Researcher: The target is an acyl carrier protein from Amycolatopsis, or possibly one domain of it. The site spans several helices, adjoining loops and the C-terminal tail.

Target sequence: MTTPHPQPDLADLVRRTWVRVLGHDRFTDDDFYFSVGGNSLGATRVMAALGREVGTRLPVRMLFDHQTVATLVAALTARLEANAA

Starting nanobody, numbered sequentially along the chain: QVKLEESGGGSVQAGGSLRLSCAASGHTSSVARMGWFRQVPGKEREGVARIILRVRRTWYADSVRDRFTISQDNAKNTVYLQMNSLKLEDTAIYYCTLRYIGDDDDGTIEDVWGQGTQVTVSS

A model of the two together, with the target as the first chain:
């Protein structure tokens, strides 16, 4: 599948946030956060950073419930479509 | 400090259109969302539309879905609300809002509100 020259999308935001917190980029969208060097403190940092970028506080539990880039993006998408401001 | 400048309100007959503009100035690099709320006097403010600027994800209240469109001009830190097929119940004060990460040490998420612009729809 080819995409136009992308604007940042939510998946890209999540991937870059994981890279920043993990300190490396050796994972795919289907790897589990806790299996690629993530820990509970890092999970807090990921969700805080994502919240700042999307303009709402996000519960840390989302990463514990949706532990891959792909599933976290789906959960964030649903949350942002359901919640107004 | 971030400031908002609103424009584009006014009066229009039902079925007509208006376009609202909201420009942000100041320390805009941390702005996460822009959008509009509206308020009919005596009622609670309600969200109308917003856009998450970084990822360009939009949201609309059900009452305006398919009639209103929010868009952004990244070069100008400006968002627009195109309001088509206006109805009497769209009469309200429309407030541009934005949300950004504050400069304090804990990164507090802050909301800034415009002064409001009247939109009046008549039959």
């Amino acid at each position: 599948m080819t995409t136009p020259h992308p604007q940042p999308d939510l998946a890209d935001l999540v991937r870059r946030t994981w890279v920043r917190v993990l300190g490396h980029d050796r994972f795919t969208d289907d790897d589990f956060y806790f299996s690629v060097g993530g820990n509970s403190l890092g999970a807090t940092r990921v969700m805080a950073a994502l919240g700042r970028e999307v303009g709402t506080r996000l519960p840390v539990r989302m990463l514990f419930d949706h532990q891959t880039v792909a599933t976290l993006v789906a959960a964030l998408t649903a949350r942002l479509e359901a919640n107004a401001a | 400090q971030v400031k908002l400048e609103e424009s584009g309100g006014g009066s229009v007959q039902a079925g007509g259109s208006l376009r609202l503009s909201c420009a942000a100035s100041g320390h805009t690099s941390s702005v996460a969302r822009m959008g509009w709320f509206r308020q009919v006097p005596g009622k609670e403010r309600e969200g109308v539309a917003r856009i998450i600027l970084r990822v360009r994800r939009t949201w609309y209240a059900d009452s305006v879905r398919d009639r209103f469109t929010i868009s952004q001009d990244n070069a100008k830190n400006t968002v627009y609300l195109q309001m088509n097929s206006l109805k009497l119940e769209d009469t309200a004060i429309y407030y541009c809002t934005l949300r950004y990460i504050g400069d304090d040490d804990d990164g507090t998420i802050e909301d800034v509100w415009g002064q409001g612009t009247q939109v009046t729809v008549s039959s």

Modeller: All structures and binding effects here are computed predictions, not measurements.

Researcher: What do V to N at position 55 and R to Y at position 56, both in CDR2, do to the interaction?

Modeller: They are predicted to loosen it greatly. Binder V55 packs against target D9, L10 and L13, and binder R56 against Q7, but the variant has no reliable pose. Polar asparagine may suit the leucines poorly, though the edits aren't separated.

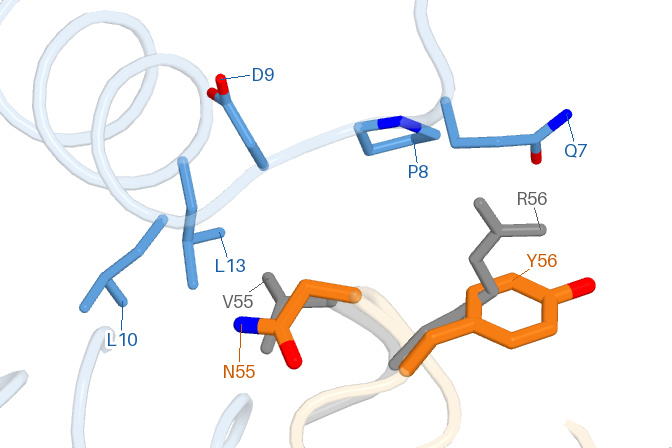
V55N and R56Y overlaid on the earlier pose near target Q7, D9, L10 and L13, with old side chains gray, new ones orange and target residues blue. These views use one predicted model apiece and draw its polar contacts as dashes; the text goes by what most predictions agree on, which may be fewer bonds.

Researcher: Assume A to V at position 32 in CDR1 and T to S at position 108 in CDR3. Does binding drop?

Modeller: Yes, it's predicted to drop. Either residue at 32 only grazes the target around R52 and G55, and serine gives up threonine's faint touch on target R57. Binder R33 also loses its packing on G55, suggesting a shifted fit.

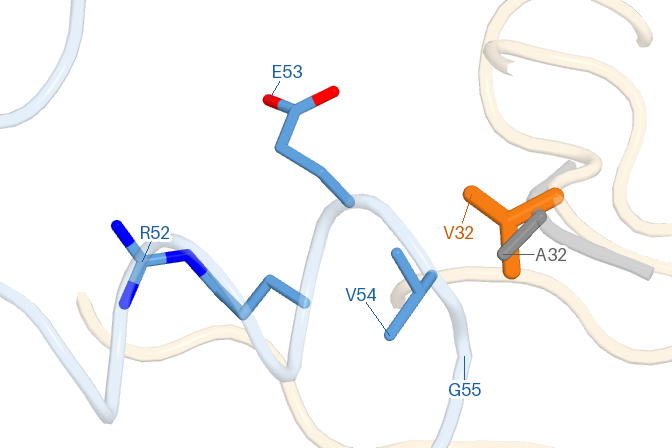
A32V beside target R52, E53, V54 and G55.

Researcher: Does I to V at position 101 in CDR3 make the binder stick better?

Modeller: No, predicted binding stays roughly level. Both side chains rest against target R52, so isoleucine's extra carbon seems dispensable. The starting design remains the baseline.

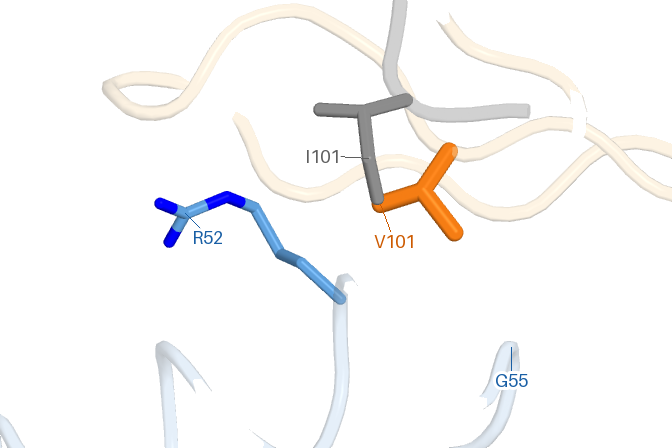
I101V near target R52 and G55.

Researcher: Should R to P at position 50 in CDR2 go into affinity maturation?

Modeller: No, it severely undermines predicted binding, leaving no dependable pose. Binder R50 hydrogen-bonds to the backbone of target L80 and N83. Proline cannot donate those bonds and may also distort the binder's strand.

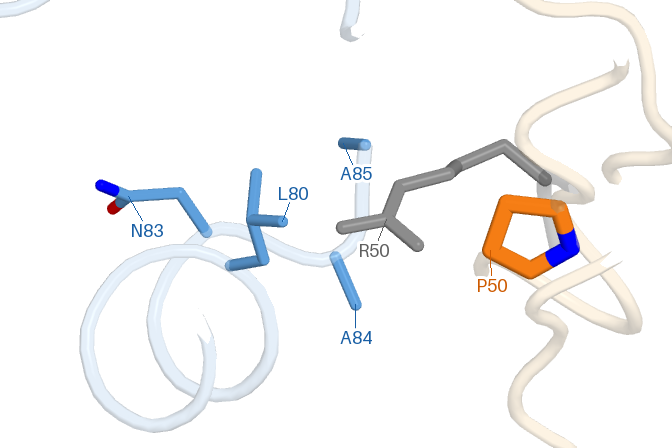
R50P near target L80, N83, A84 and A85.

Researcher: Does R to L at position 57 in CDR2 damage the interface?

Modeller: No, predicted binding benefits, and this becomes the baseline. The arginine lies against target L10, whereas leucine settles against Q7, L80 and E81. A compact hydrocarbon probably fits better beside L80 and the carbon stems of those polar residues.

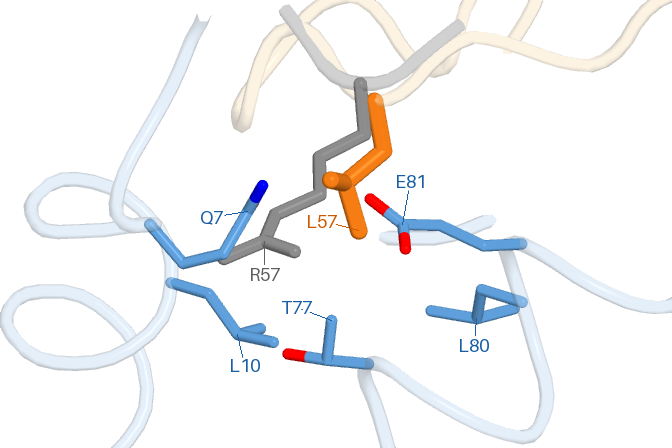
R57L among target Q7, L10, T77, L80 and E81.

Researcher: Rate R to K at position 50.

Modeller: Harmful, by prediction. Arginine bonds to the backbone of target L80, N83 and A84, while lysine merely brushes A84 and A85. Binder R99 also loses hold of target G55. Charge alone seems insufficient without arginine's broad fan of hydrogen-bond donors.

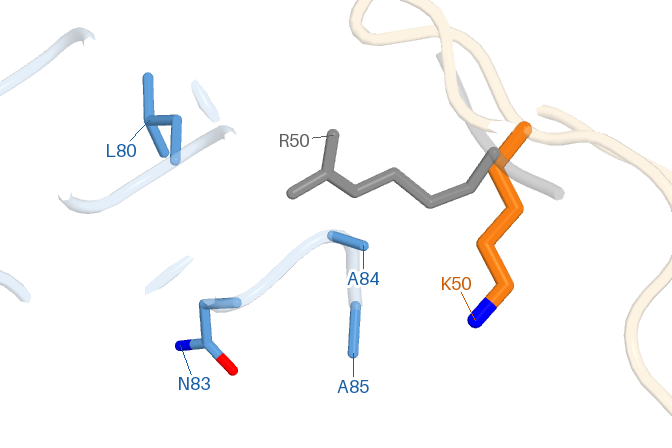
R50K near target L80, N83, A84 and A85.

Researcher: What does L to S at position 57 do to the interaction?

Modeller: It loosens the modelled interaction. Leucine's packing on target Q7, L80 and E81 disappears, and serine finds no lasting contact. So leucine's advantage probably comes from its nonpolar bulk, beyond simply removing arginine.

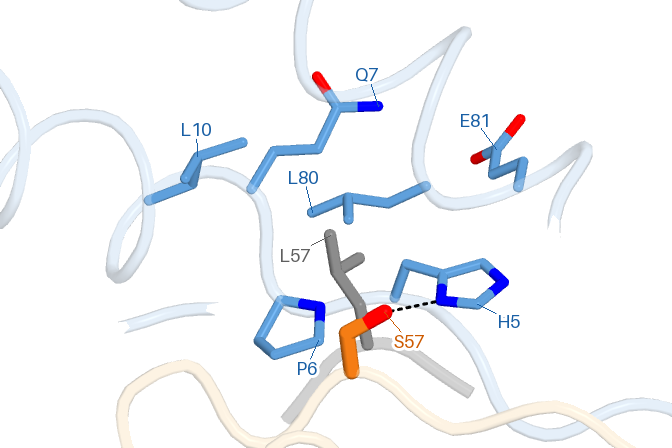
L57S near target Q7, L10, L80 and E81.

Researcher: Assume A to V at position 32 alone. Does binding fall?

Modeller: Yes, it's predicted to fall. Alanine skims target R52 through G55, while valine presses on G55. Its branch may crowd that turn, which would also fit the earlier paired edit.

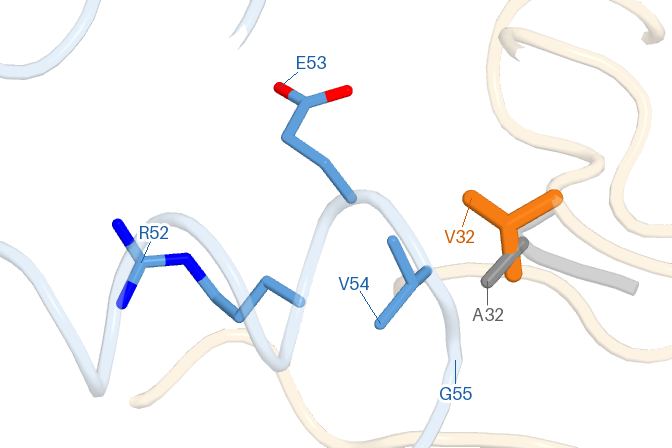
A32V beside target R52, E53, V54 and G55.

Researcher: Does V to A at position 55 give a better grip?

Modeller: No, predicted binding gets worse. Valine covers target D9, L10 and L13, but alanine reaches only L10, presumably leaving this patch underfilled.

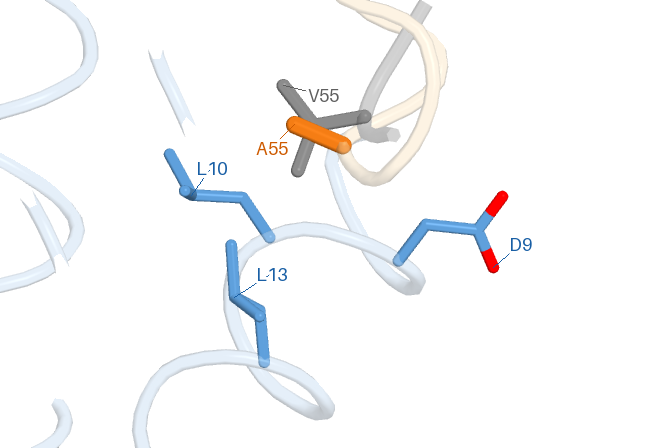
V55A against target D9, L10 and L13.

Researcher: Is I to M at position 52 in CDR2 worth taking forward?

Modeller: No, it sharply weakens predicted binding, and no convincing pose emerges. Binder I52 sits against target V54 and L80. Methionine is also hydrophobic, so isoleucine's compact, branched shape probably matters.

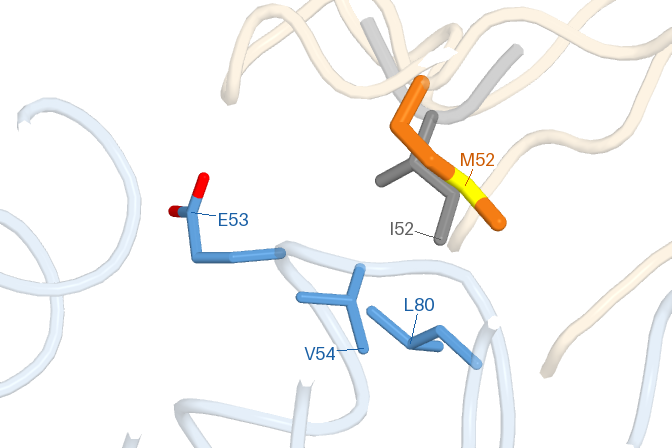
I52M near target E53, V54 and L80.

Researcher: Does I to L at position 109 in CDR3 hurt the interface?

Modeller: No, predicted binding holds. Isoleucine grazes target R57, while leucine packs against target G55 and T56. The added contact brings no clear gain, so the baseline stays.

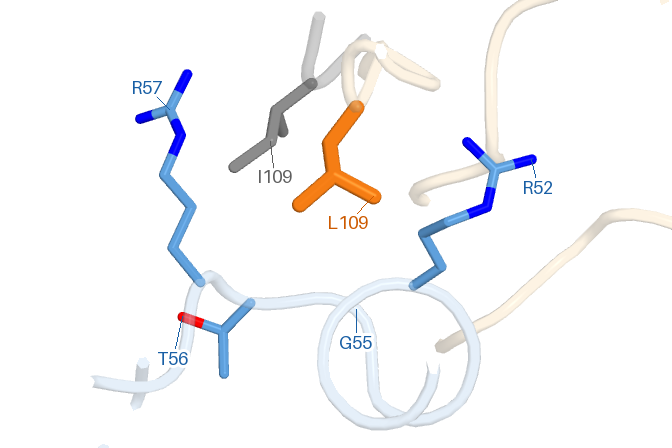
I109L near target G55, T56 and R57.

Researcher: Rate I to N at position 52 with R to M at position 54, both in CDR2.

Modeller: Very harmful in the prediction, with no trustworthy pose. Asparagine puts a polar group where isoleucine meets target V54 and L80. Binder R54 lies on target L13, near the like-charged R16; methionine should remove that repulsion, but its own effect is hidden in the pair.

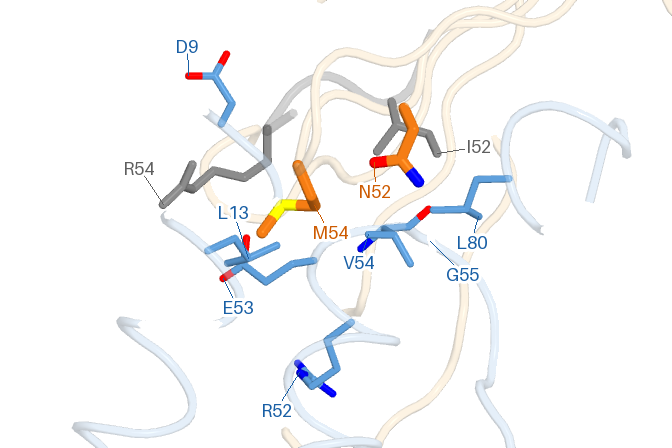
I52N and R54M overlaid on the earlier pose near target L13, V54 and L80.

Researcher: What do V to M at position 55 and G to L at position 102 in CDR3 do?

Modeller: They greatly loosen predicted binding, and the pose becomes uncertain. Methionine may overfill valine's place on target D9, L10 and L13. Binder G102 has no stable target contact, but replacing a flexible glycine could reshape the loop. Either edit could be responsible.

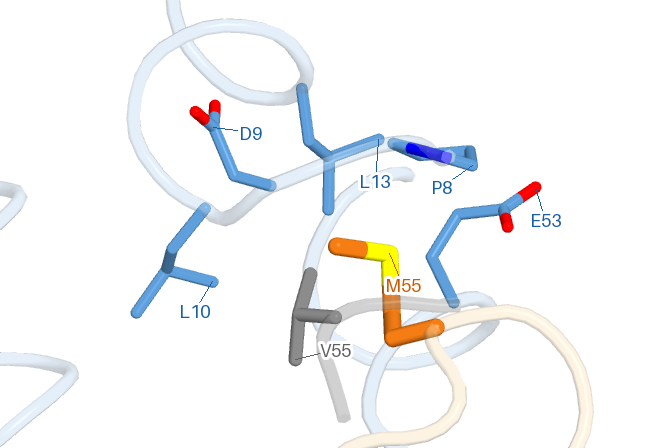
V55M near target D9, L10 and L13.

Researcher: Assume I to M at position 52 with R to D at position 54. Does binding drop?

Modeller: Yes, it's predicted to drop steeply, again without a credible pose. Aspartate might complement target R16, but it gives up the long side chain lying on L13. Methionine at 52 is already very damaging alone, so this says little about aspartate.

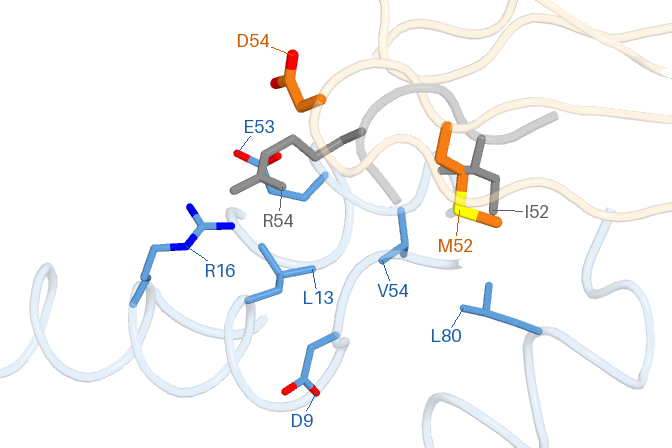
I52M and R54D near target L13, R16, V54 and L80.

Researcher: Do R to Y at position 56 and G to L at position 107 in CDR3 improve binding?

Modeller: No, predicted binding worsens. Binder R56 forms a salt bridge with target D9 in the baseline, while tyrosine only brushes Q7 and P8. Leucine keeps glycine's backbone bond to target R57 and adds packing on target G51, R52 and R57. The lost bridge may outweigh that, though neither edit is isolated.

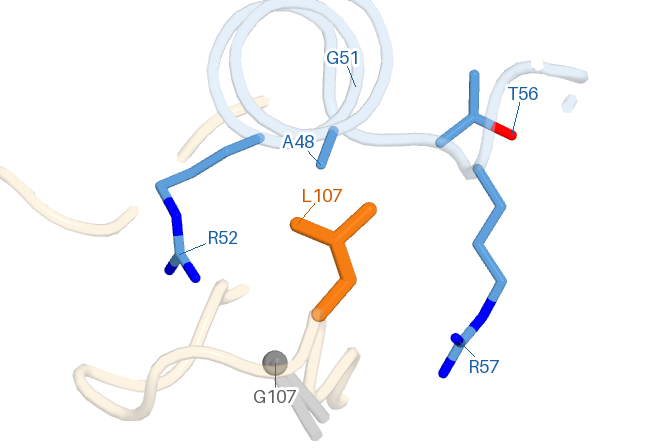
G107L near target G51, R52 and R57.

Researcher: Should R to T at position 50 and I to R at position 52 go into maturation?

Modeller: No, they badly undermine predicted binding. Of the old arginine's backbone bonds, threonine keeps only the one to target A84. The new arginine bonds to the backbone of target V54 and N83 and packs on L80, but binder R33 loses its bonds to V54 and A84. The newcomer may be displacing it.

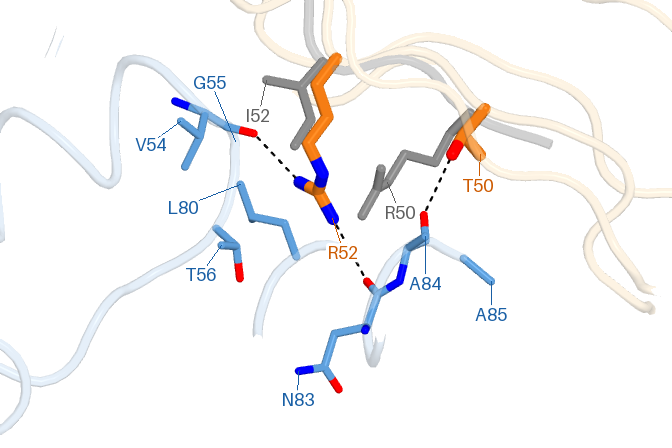
R50T and I52R near target V54, L80, N83 and A84.

Researcher: Do S to R at position 30 in CDR1 and I to V at position 101 damage the interface?

Modeller: No, predicted binding improves, and both enter the baseline. Neither residue at 30 makes steady target contact, and valine keeps the packing on target R52. Binder R54 gains a salt bridge to target D12. The valine edit is neutral on the starting design, which hints at an indirect role for R30, but the contacts don't show how.

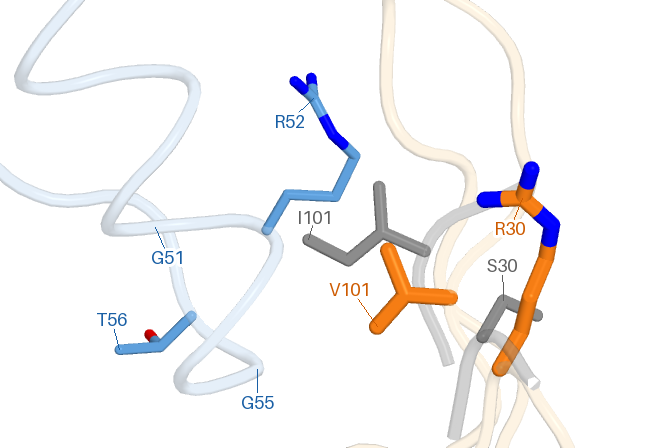
S30R and I101V with target G51, R52, G55 and T56.

Researcher: Rate R to Q at position 33 in CDR1.

Modeller: Very harmful, by prediction. Arginine bonds to the backbone of target V54 and A84 and packs on G55 and T56. Glutamine bonds only to V54 and G55, apparently too short to tie that loop to the tail. Binder R54 also trades its bridge with D12 for one with E53.

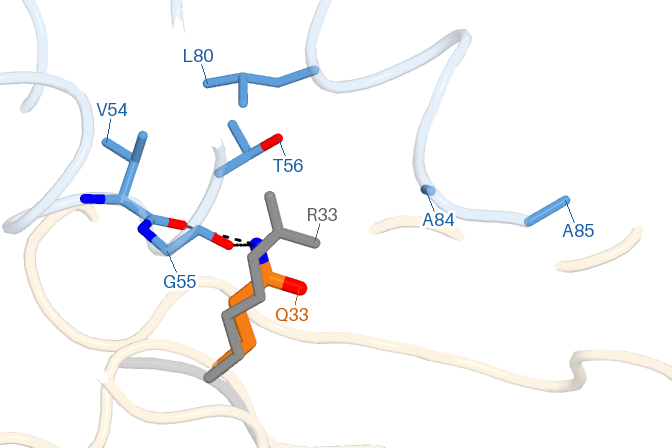
R33Q near target V54, G55, T56 and A84.

Researcher: What does W to S at position 59 in CDR2 do to the interaction?

Modeller: It loosens the predicted interaction. Tryptophan lies against target N83 and A84. Serine adds backbone bonds to E81, N83 and A84, yet binder R33 and R50 both lose their bonds to A84. The large ring may hold the tail where those arginines can reach it.

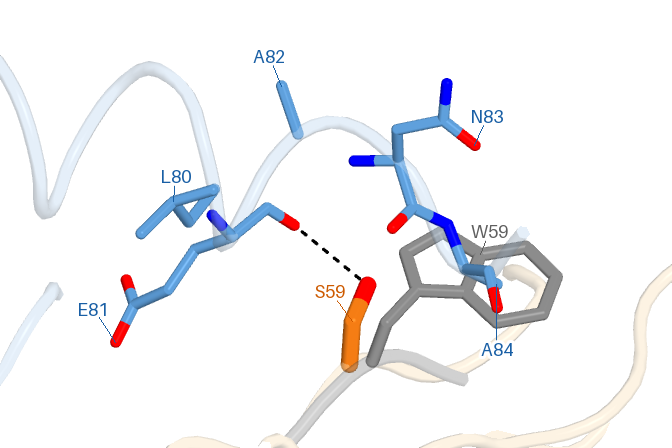
W59S near target E81, N83 and A84.

Researcher: Which design comes out best, and what does this target want?

Modeller: The best carries S to R at position 30, R to L at position 57 and I to V at position 101. Its predicted binding is far better than the start's, with moderate confidence in the interface.

Final sequence: QVKLEESGGGSVQAGGSLRLSCAASGHTSRVARMGWFRQVPGKEREGVARIILRVRLTWYADSVRDRFTISQDNAKNTVYLQMNSLKLEDTAIYYCTLRYVGDDDDGTIEDVWGQGTQVTVSS

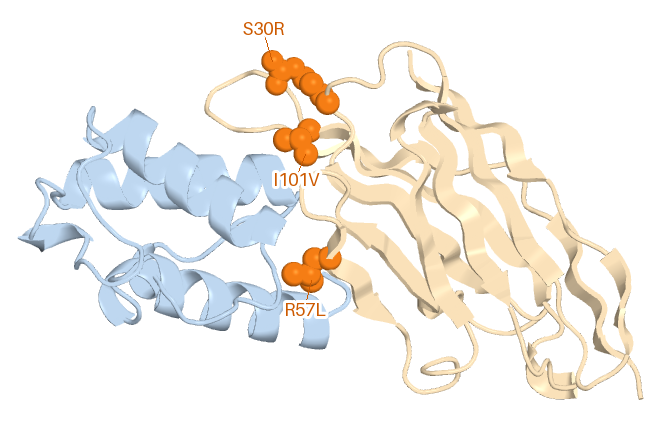
The final complex, with the target pale blue, the binder pale orange and side chains changed from the start as orange spheres.

Modeller: The predictions favor arginines at binder positions 33 and 50, bonding to the backbone of target V54 and the C-terminal end, with bulky W59 alongside. They favor branched hydrophobic side chains in CDR2: I52 on target V54 and L80, V55 on L10 and L13, and L57 on Q7, T77, L80 and E81. Binder R54 and R56 pair with target D12 and D9, though neither is tested alone. Positions 101 and 109 tolerate conservative swaps.

They disfavor replacing R33 or R50, methionine at 52, valine at 32, and shrinking 55, 57 or 59. New contacts appear to be poor compensation when the arginines' backbone bonds are lost.